Swapping residues in a nanobody against a DUF1320 protein

The target is a DUF1320 domain-containing protein from Thiotrichaceae: MSYTSKDEIISFYDAAEMEDVTDAHINLIINQTDELINSYLAPTGRYLLPLDPVPNLIKTIATDIARWEVVSDGRIYDELRLKGLETRYNNGLKLLQAINAGTLSLNGHEQSNAIISYVSPARIFTQETLESF

The starting nanobody, numbered sequentially along its chain: QVQLQESGGGLVQPGGSLRLSCAASGDTSNIYRVGWYRQAPGHQRELVAVKNSDLPAGYTESVKGRFTISRDNARKMVYLQMNSLKPEDTAVYYCNARPLRRIDGFLELDNYWGQGTQVTVSS

The predicted pose of the binder on its target:
Amino acid sequence: MSYTSKDEIISFYDAAEMEDVTDAHINLIINQTDELINSYLAPTGRYLLPLDPVPNLIKTIATDIARWEVVSDGRIYDELRLKGLETRYNNGLKLLQAINAGTLSLNGHEQSNAIISYVSPARIFTQETLESF
Amino acid sequence: QVQLQESGGGLVQPGGSLRLSCAASGDTSNIYRVGWYRQAPGHQRELVAVKNSDLPAGYTESVKGRFTISRDNARKMVYLQMNSLKPEDTAVYYCNARPLRRIDGFLELDNYWGQGTQVTVSS
């Protein structure tokens, strides 16, 4: 399960920019991006990971992060063209930090407390579950 | 403008461990991405591990769980801890650094390589 796709990543670039970027490398970037996003969400205890369906906000964040990471493997790029992408990358990281801190929520994707309550006692008394009651 | 020097290679038995080091010197302030590549005789150079400042480390599938890349910016060092070594890990290992530079309306990624260090895994 991936939060973004090769097609979404490469649609930002033209064929010449992508000439030296392999499918293997794009897949590595997608996996790194998924792991990064989950590392911000998992400590909250609020979400079943990987997220399914993928929230639109998460897909956008993943796509922006992965598109920026491709720059590190590509050719010389027009700086003005990529300035917007760098900004979206940094804003994506800020949004993930806000989700991790609890100041932004992925409404409609949080785990149900009722479902958690029917799991064994050792598994339902996380700090987040206790705070929800 | 960035110089890289690897060390820590050698001969090791299967199942053993090695720690490779890469010392960076010169203009190291803008290094965005660091990595380790390897090249066995008769093969193309392949990516082994990569780390930038914001993403979790990435690894090629054959080394996941066995190798760990790390970076010490204060000491200008990049490391590769290699555990549970196998004969197929035998290769010359290269340290790689990619500074990100802005030049008159263009974003440019430079690419610097070390000289390589030999790792040999055999009984």

All structures and binding effects here are model predictions, so experiments might show something different.

1. What happens if the nanobody changes asparagine 52 to threonine in CDR2 and arginine 98 to lysine in CDR3? Result: predicted binding is reduced, and the starting design remains the running best. In that design, Asn52 hydrogen-bonds to the target's Glu69, and Arg98 to the backbone of the target's Ser72. The candidate cannot be placed on the target reliably, so there are no new contacts to read, and neither swap can be blamed alone.

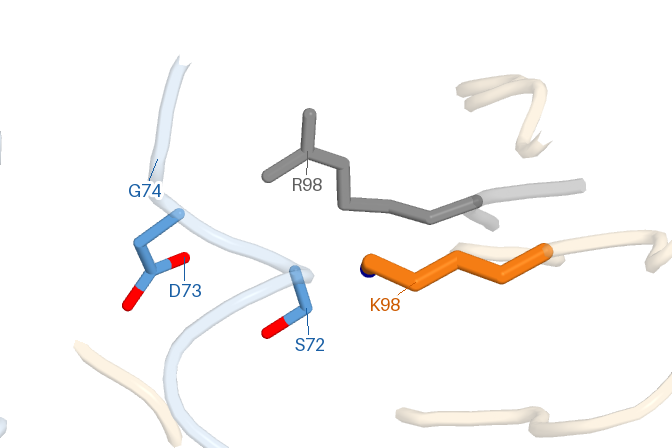
Arginine 98 to lysine near the target's Ser72, Asp73 and Gly74, with the old side chain gray, the new one orange and target residues blue. Only one of the repeated predictions is pictured each time, with dashes for its possible hydrogen bonds; the discussion ignores those that don't recur across predictions.

2. How does arginine 33 to lysine fare in CDR1? Result: the swap is predicted to strengthen binding, and the candidate becomes the running best. Arg33 hydrogen-bonds to the target's His25 and Ser72 and forms a salt bridge with Asp73. Lys33 keeps the Ser72 bond and trades the others for one to the backbone of Glu69. The binder's Leu55 and Leu107 also pick up contacts, so the slimmer side chain may let the other loops settle closer.

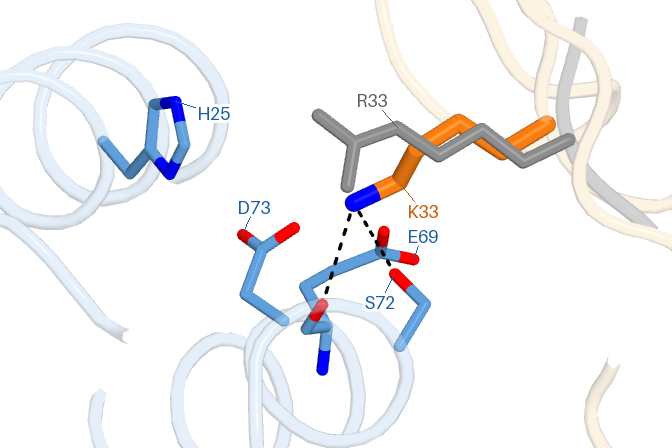
Arginine 33 to lysine, with the target's His25, Glu69, Ser72 and Asp73.

3. What does glycine 58 to alanine do in CDR2? Result: predicted affinity is much lower, and the swap is dropped. Gly58 only grazes the target's Leu28 and Gln32, yet adding one methyl group leaves no trustworthy model of the complex. There may be no room for a side chain, or the backbone may need a shape that only glycine adopts easily.

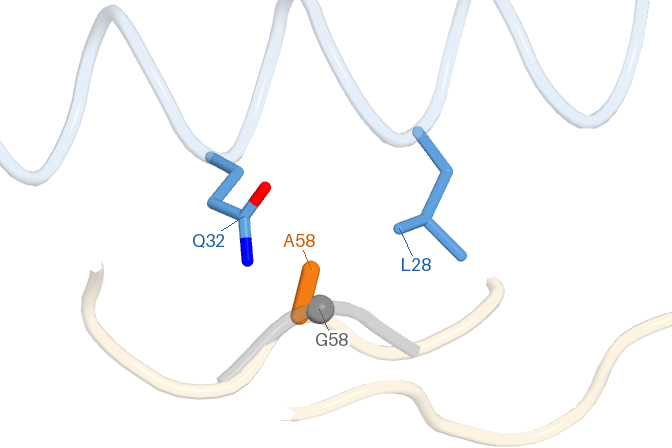
Glycine 58 to alanine beside the target's Leu28 and Gln32.

4. What comes of phenylalanine 106 to leucine together with glutamate 108 to tyrosine, both in CDR3? Result: the candidate is superior by the score, and both swaps carry forward. Leu106 rests against the target's Glu79 just as Phe106 does, and neither residue at 108 holds a lasting contact, so the local contacts do not explain the gain. Removing a negative charge near an acidic stretch of the target could help, but the two swaps are not separated.

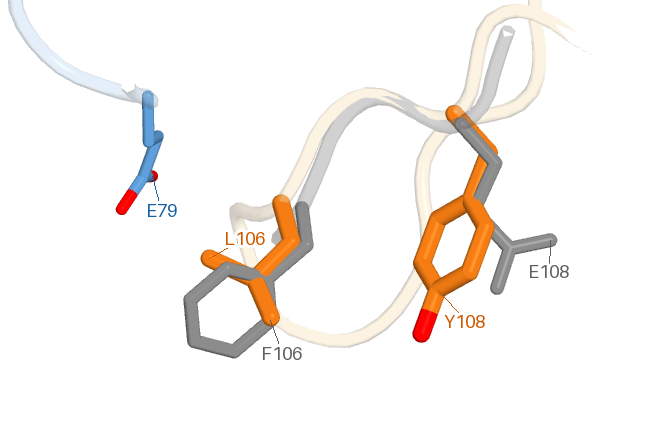
Phenylalanine 106 to leucine and glutamate 108 to tyrosine, with the target's Glu79.

5. How does arginine 98 to lysine do by itself on the current running best? Result: predicted binding is improved, and this is the new running best. Arg98 here has a salt bridge and a backbone hydrogen bond with the target's Asp73. Lys98 gives these up and leans on Ser72, while the binder's Leu109 gains contact with Val71. A smaller residue may let CDR3 seat better. The first candidate's setback could therefore stem from Thr52, or from the different residues then surrounding Lys98.

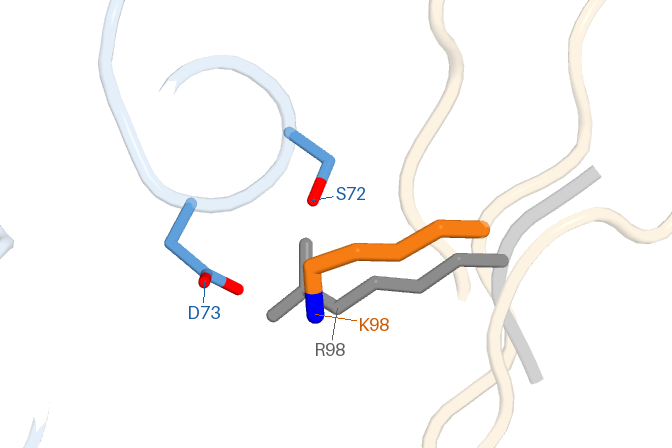
Arginine 98 to lysine, with the target's Ser72 and Asp73.

6. What is the effect of leucine 55 to serine in CDR2? Result: the candidate is expected to be a weaker binder and is set aside. Leu55 nestles among the target's Gln32, Leu36, Glu69 and Tyr89, whereas Ser55 reaches only Gln32. The binder's neighboring Asp54 also stops pressing against Tyr89. A small polar side chain probably leaves this partly hydrophobic hollow underfilled.

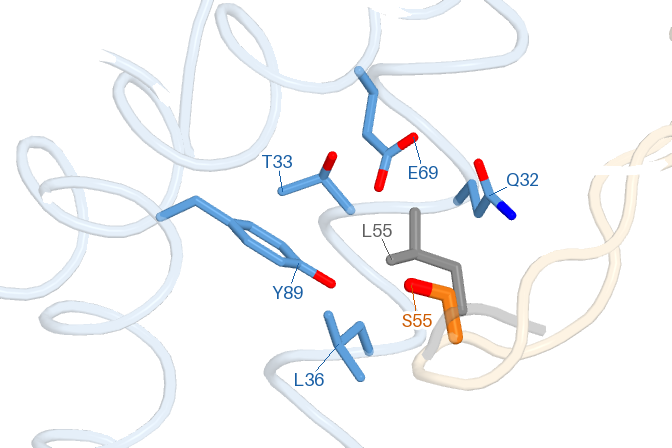
Leucine 55 to serine among the target's Gln32, Thr33, Leu36, Glu69 and Tyr89.

7. What about tyrosine 32 to threonine in CDR1, with valine 50 to asparagine in CDR2? Result: predicted affinity is lower, so the running best stands. Tyr32 lies against the target's Trp68 and hydrogen-bonds to it and to Glu69, while Thr32 makes no stable contact. Asn50 adds a hydrogen bond to the target's Gln32, which Val50 merely brushes. The lost ring plausibly outweighs the new bond, though either swap could contribute.

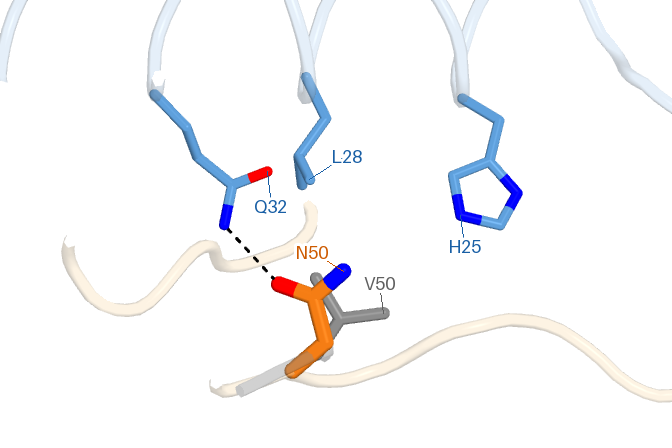
Valine 50 to asparagine, with the target's His25, Leu28 and Gln32.

8. What follows from leucine 109 to valine in CDR3? Result: predicted binding is improved, and the candidate takes over as the running best. Leu109 touches the target's Val71 and Ser72. Val109 keeps both, adds Gly74, Arg75 and Tyr77, and forms a backbone-to-backbone hydrogen bond with Arg75. Valine is shorter and favors an extended backbone, which may draw CDR3 alongside the target's loop and the strand after it.

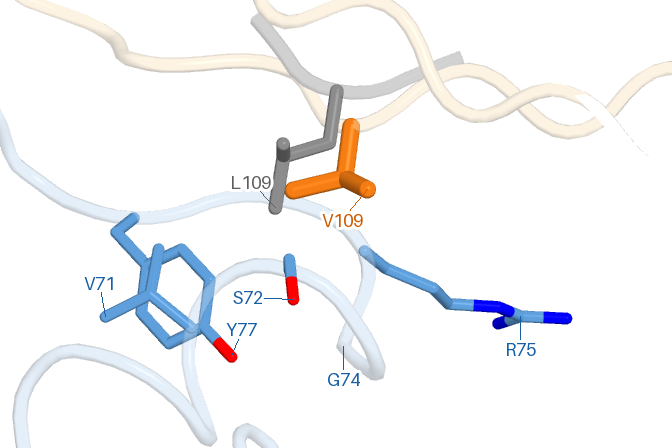
Leucine 109 to valine, with the old binder laid onto the new pose beside the target's Val71, Ser72, Gly74, Arg75 and Tyr77.

9. How does CDR3 respond to glycine 105 to leucine plus valine 109 to proline? Result: the pair is predicted to weaken binding and is not kept. Gly105 and Val109 form backbone hydrogen bonds with the target's Glu79 and Arg75, respectively, and both bonds vanish. Leu105 finds no consistent partner, Pro109 just skims Gly74, and the binder shifts, losing the salt bridge from its Arg102 to Glu79. Proline has no backbone NH to donate and leucine is less flexible than glycine, so either could upset the pairing.

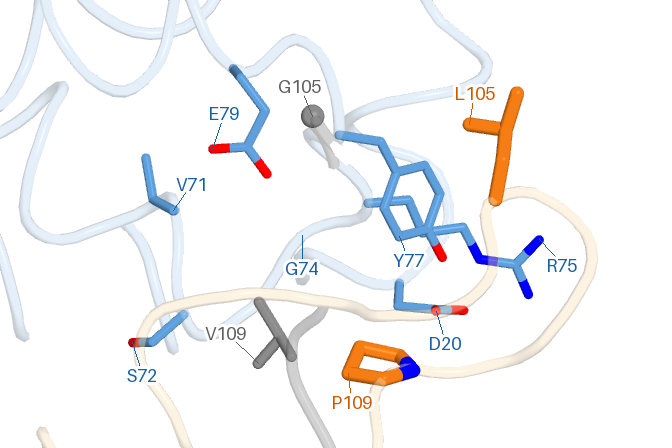
Valine 109 to proline and glycine 105 to leucine, with target residues including Gly74, Arg75 and Glu79.

10. What does glycine 58 to tyrosine bring to CDR2? Result: the candidate is far inferior by the score, and Gly58 stays. In place of glycine's faint contact with the target's Leu28 and Gln32, there is no dependable binding arrangement at all. As with alanine, crowding against that helix or strain in the binder's backbone could be responsible.

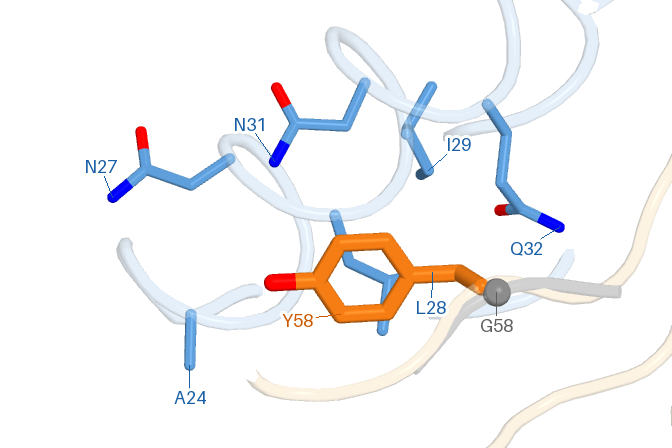
Glycine 58 to tyrosine, laid onto the earlier design's pose beside target residues including Leu28, Asn31 and Gln32.

11. Where do tyrosine 59 to aspartate in CDR2 and leucine 100 to lysine in CDR3 lead? Result: predicted binding is sharply reduced, and both are discarded. Position 59 hardly meets the target's Leu28 before or after, and position 100 trades a glancing contact with Ser72 for one with Trp68. The losses lie elsewhere: salt bridges from the binder's Lys64 to Glu35 and Lys98 to Asp73, and Val109's contact with Val71. The original hydrophobic residues may support the loops in ways that charged ones cannot.

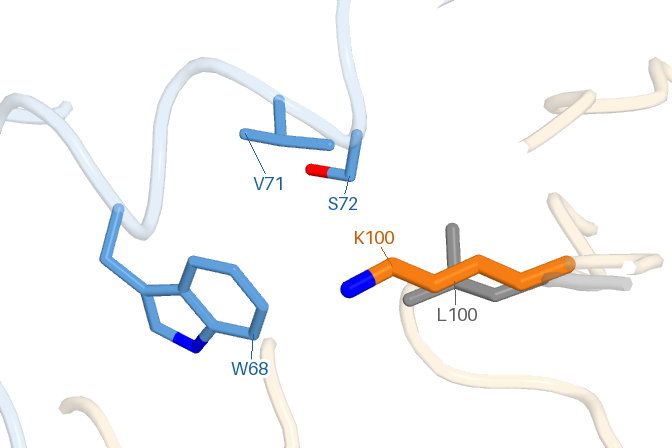
Leucine 100 to lysine near the target's Trp68, Val71 and Ser72.

12. How does leucine 55 to asparagine play out in CDR2? Result: this is expected to be a much weaker binder, and the running best is retained. Leu55 sits against the target's Gln32, Leu36 and Glu69, but with Asn55 no convincing complex emerges. Asparagine is close to leucine in size, so together with serine it suggests that this spot needs nonpolar character as well as bulk.

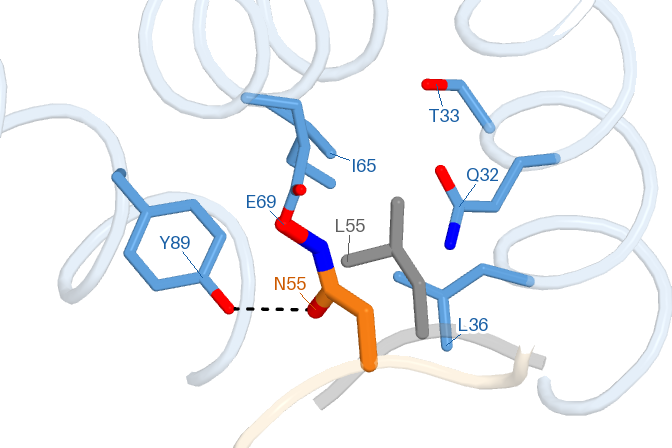
Leucine 55 to asparagine, with target residues including Gln32, Leu36, Glu69 and Tyr89.

13. What if CDR3 takes lysine 98 to arginine and valine 109 to isoleucine? Result: the candidate is inferior by the score, so Lys98 and Val109 remain. Arg98 keeps the salt bridge that Lys98 now makes with the target's Asp73 and adds a hydrogen bond to its backbone. Ile109, however, touches only Ser72, losing valine's broad contact and the backbone bond to Arg75. Both swaps add bulk, and each resembles the reversal of an earlier gain, so both may matter.

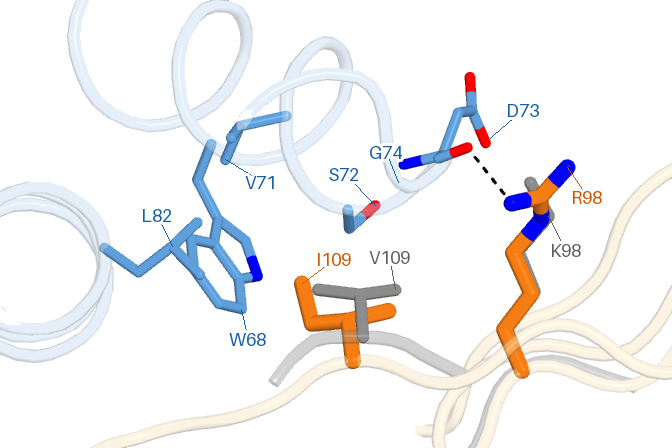
Valine 109 to isoleucine and lysine 98 to arginine, with the old binder laid onto the new pose near target residues including Val71, Ser72, Asp73 and Gly74.

14. What do tyrosine 32 to histidine in CDR1 and leucine 106 to lysine in CDR3 do together? Result: predicted binding is essentially unchanged, and the running best keeps its place. His32 preserves the hydrogen bond to the target's Glu69 but loses tyrosine's close fit against Glu69 and Ser72. Lys106 settles on Ile76, where Leu106 only flanks the strand from Ile76 to Glu79. Both swaps may be tolerated, or their effects may cancel.

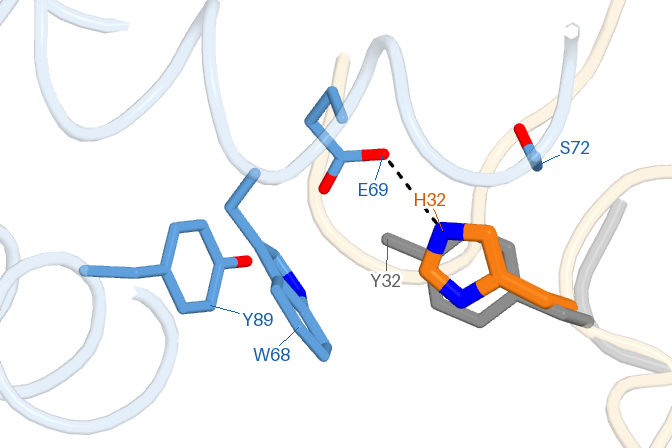
Tyrosine 32 to histidine, with the target's Trp68, Glu69, Ser72 and Tyr89.

15. What is the outcome of lysine 33 to glycine in CDR1? Result: predicted affinity is far lower, and the swap is rejected. In the running best, Lys33 forms salt bridges with the target's Glu69 and Asp73 and a hydrogen bond with Ser72. Glycine has no side chain to supply these, and the candidate's position on the target becomes uncertain. A positive charge between the two acids appears to anchor the interface.

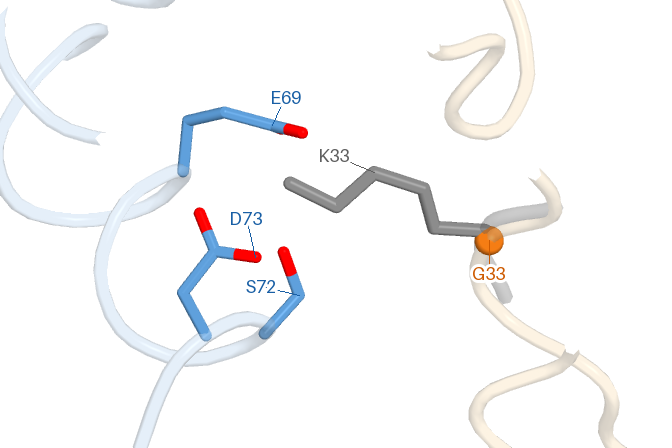
Lysine 33 to glycine, laid onto the earlier design's pose with the target's Glu69, Ser72 and Asp73.

16. How does arginine 102 to serine fare in CDR3? Result: the swap is predicted to weaken binding greatly, so Arg102 stays. Arginine forms salt bridges with the target's Glu79 and Glu86, while serine manages only a hydrogen bond to Glu79. The binder's Val109 also loses its snug fit against Val71 and Arg75. The long, charged side chain probably holds the wider loop in place.

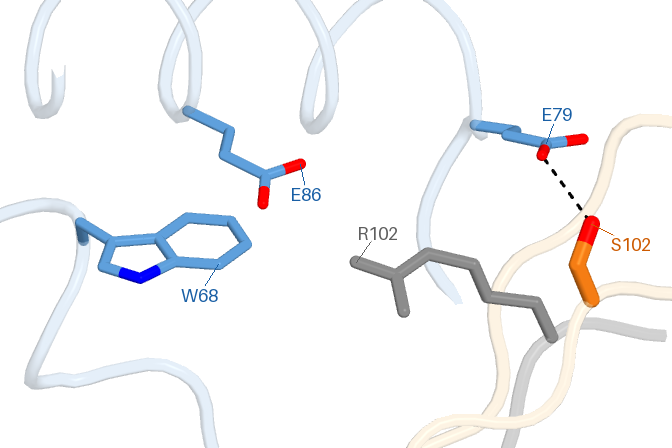
Arginine 102 to serine, with the target's Trp68, Glu79 and Glu86.

17. What happens with serine 53 to arginine and aspartate 54 to valine in CDR2? Result: predicted affinity is higher, and the candidate becomes the running best. Asp54 hydrogen-bonds to the target's Tyr89, whereas Val54 tucks against Leu36 and Leu93. Neither residue at 53 engages the target steadily. Valine seems a natural match for two leucines, but the pair also makes the binder more positive against an acidic surface, so the credit cannot be divided.

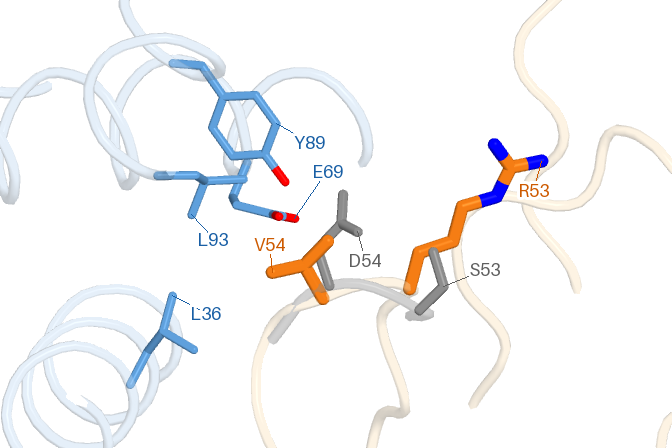
Aspartate 54 to valine and serine 53 to arginine, with the target's Leu36, Glu69, Tyr89 and Leu93.

18. What does glycine 58 to valine do in CDR2? Result: predicted binding is greatly reduced, and the swap is not kept. Gly58 still sits at the fringe of the target's Leu28 and Gln32, and Val58 yields no reliable complex. Small, branched and aromatic replacements all behave alike, suggesting that any side chain is a problem here.

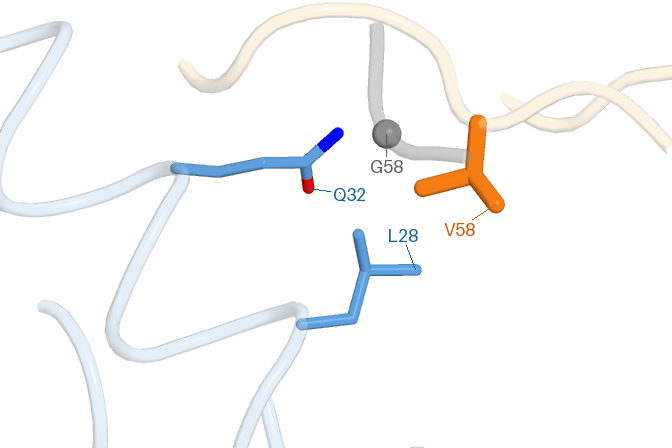
Glycine 58 to valine beside the target's Leu28 and Gln32.

The overall best is candidate 17, which is far superior to the start by the score and has a confidently predicted interface. It carries the new residues Lys33, Arg53, Val54, Lys98, Leu106, Tyr108 and Val109: QVQLQESGGGLVQPGGSLRLSCAASGDTSNIYKVGWYRQAPGHQRELVAVKNRVLPAGYTESVKGRFTISRDNARKMVYLQMNSLKPEDTAVYYCNAKPLRRIDGLLYVDNYWGQGTQVTVSS

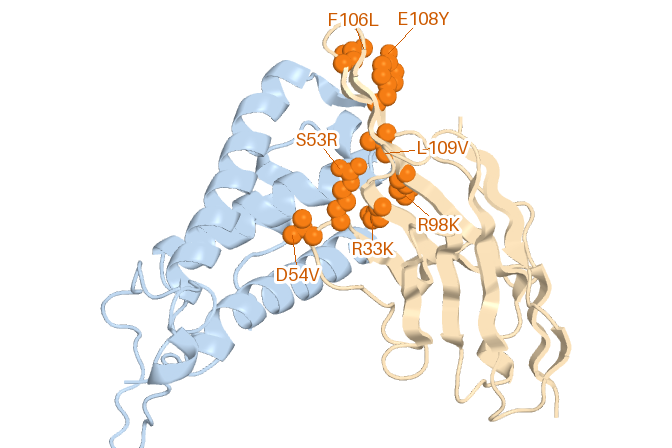
The final complex, with the target pale blue, the binder pale orange and side chains that differ from the start as orange spheres.

What does this target want? The predictions favor positive side chains at its acidic patches: the binder's Lys33 by the target's Asp73 and Glu69, and Arg102 between Glu79 and Glu86. In the tested settings, lysine does better than arginine at binder positions 33 and 98. The binder's Tyr32 and Asn52 supply hydrogen bonds to the target's Glu69, and histidine may serve at 32.

The models also favor a nonpolar CDR2 tip, with Leu55 and Pro56 against the target's Gln32 and Leu36, and probably Val54 against Leu36 and Leu93. In CDR3, a compact Val109 suits the target's Val71 to Arg75 stretch, while the backbones of the binder's Gly105, Leu107 and Val109 pair with Glu79, Tyr77 and Arg75.

The predictions argue against replacing the binder's Gly58, putting polar residues at 55, or removing the charge at 33 or 102. On the weaker evidence of paired swaps, they also disfavor threonine at 32 or 52, asparagine at 50, charges at 59 and 100, leucine at 105, and proline or isoleucine at 109.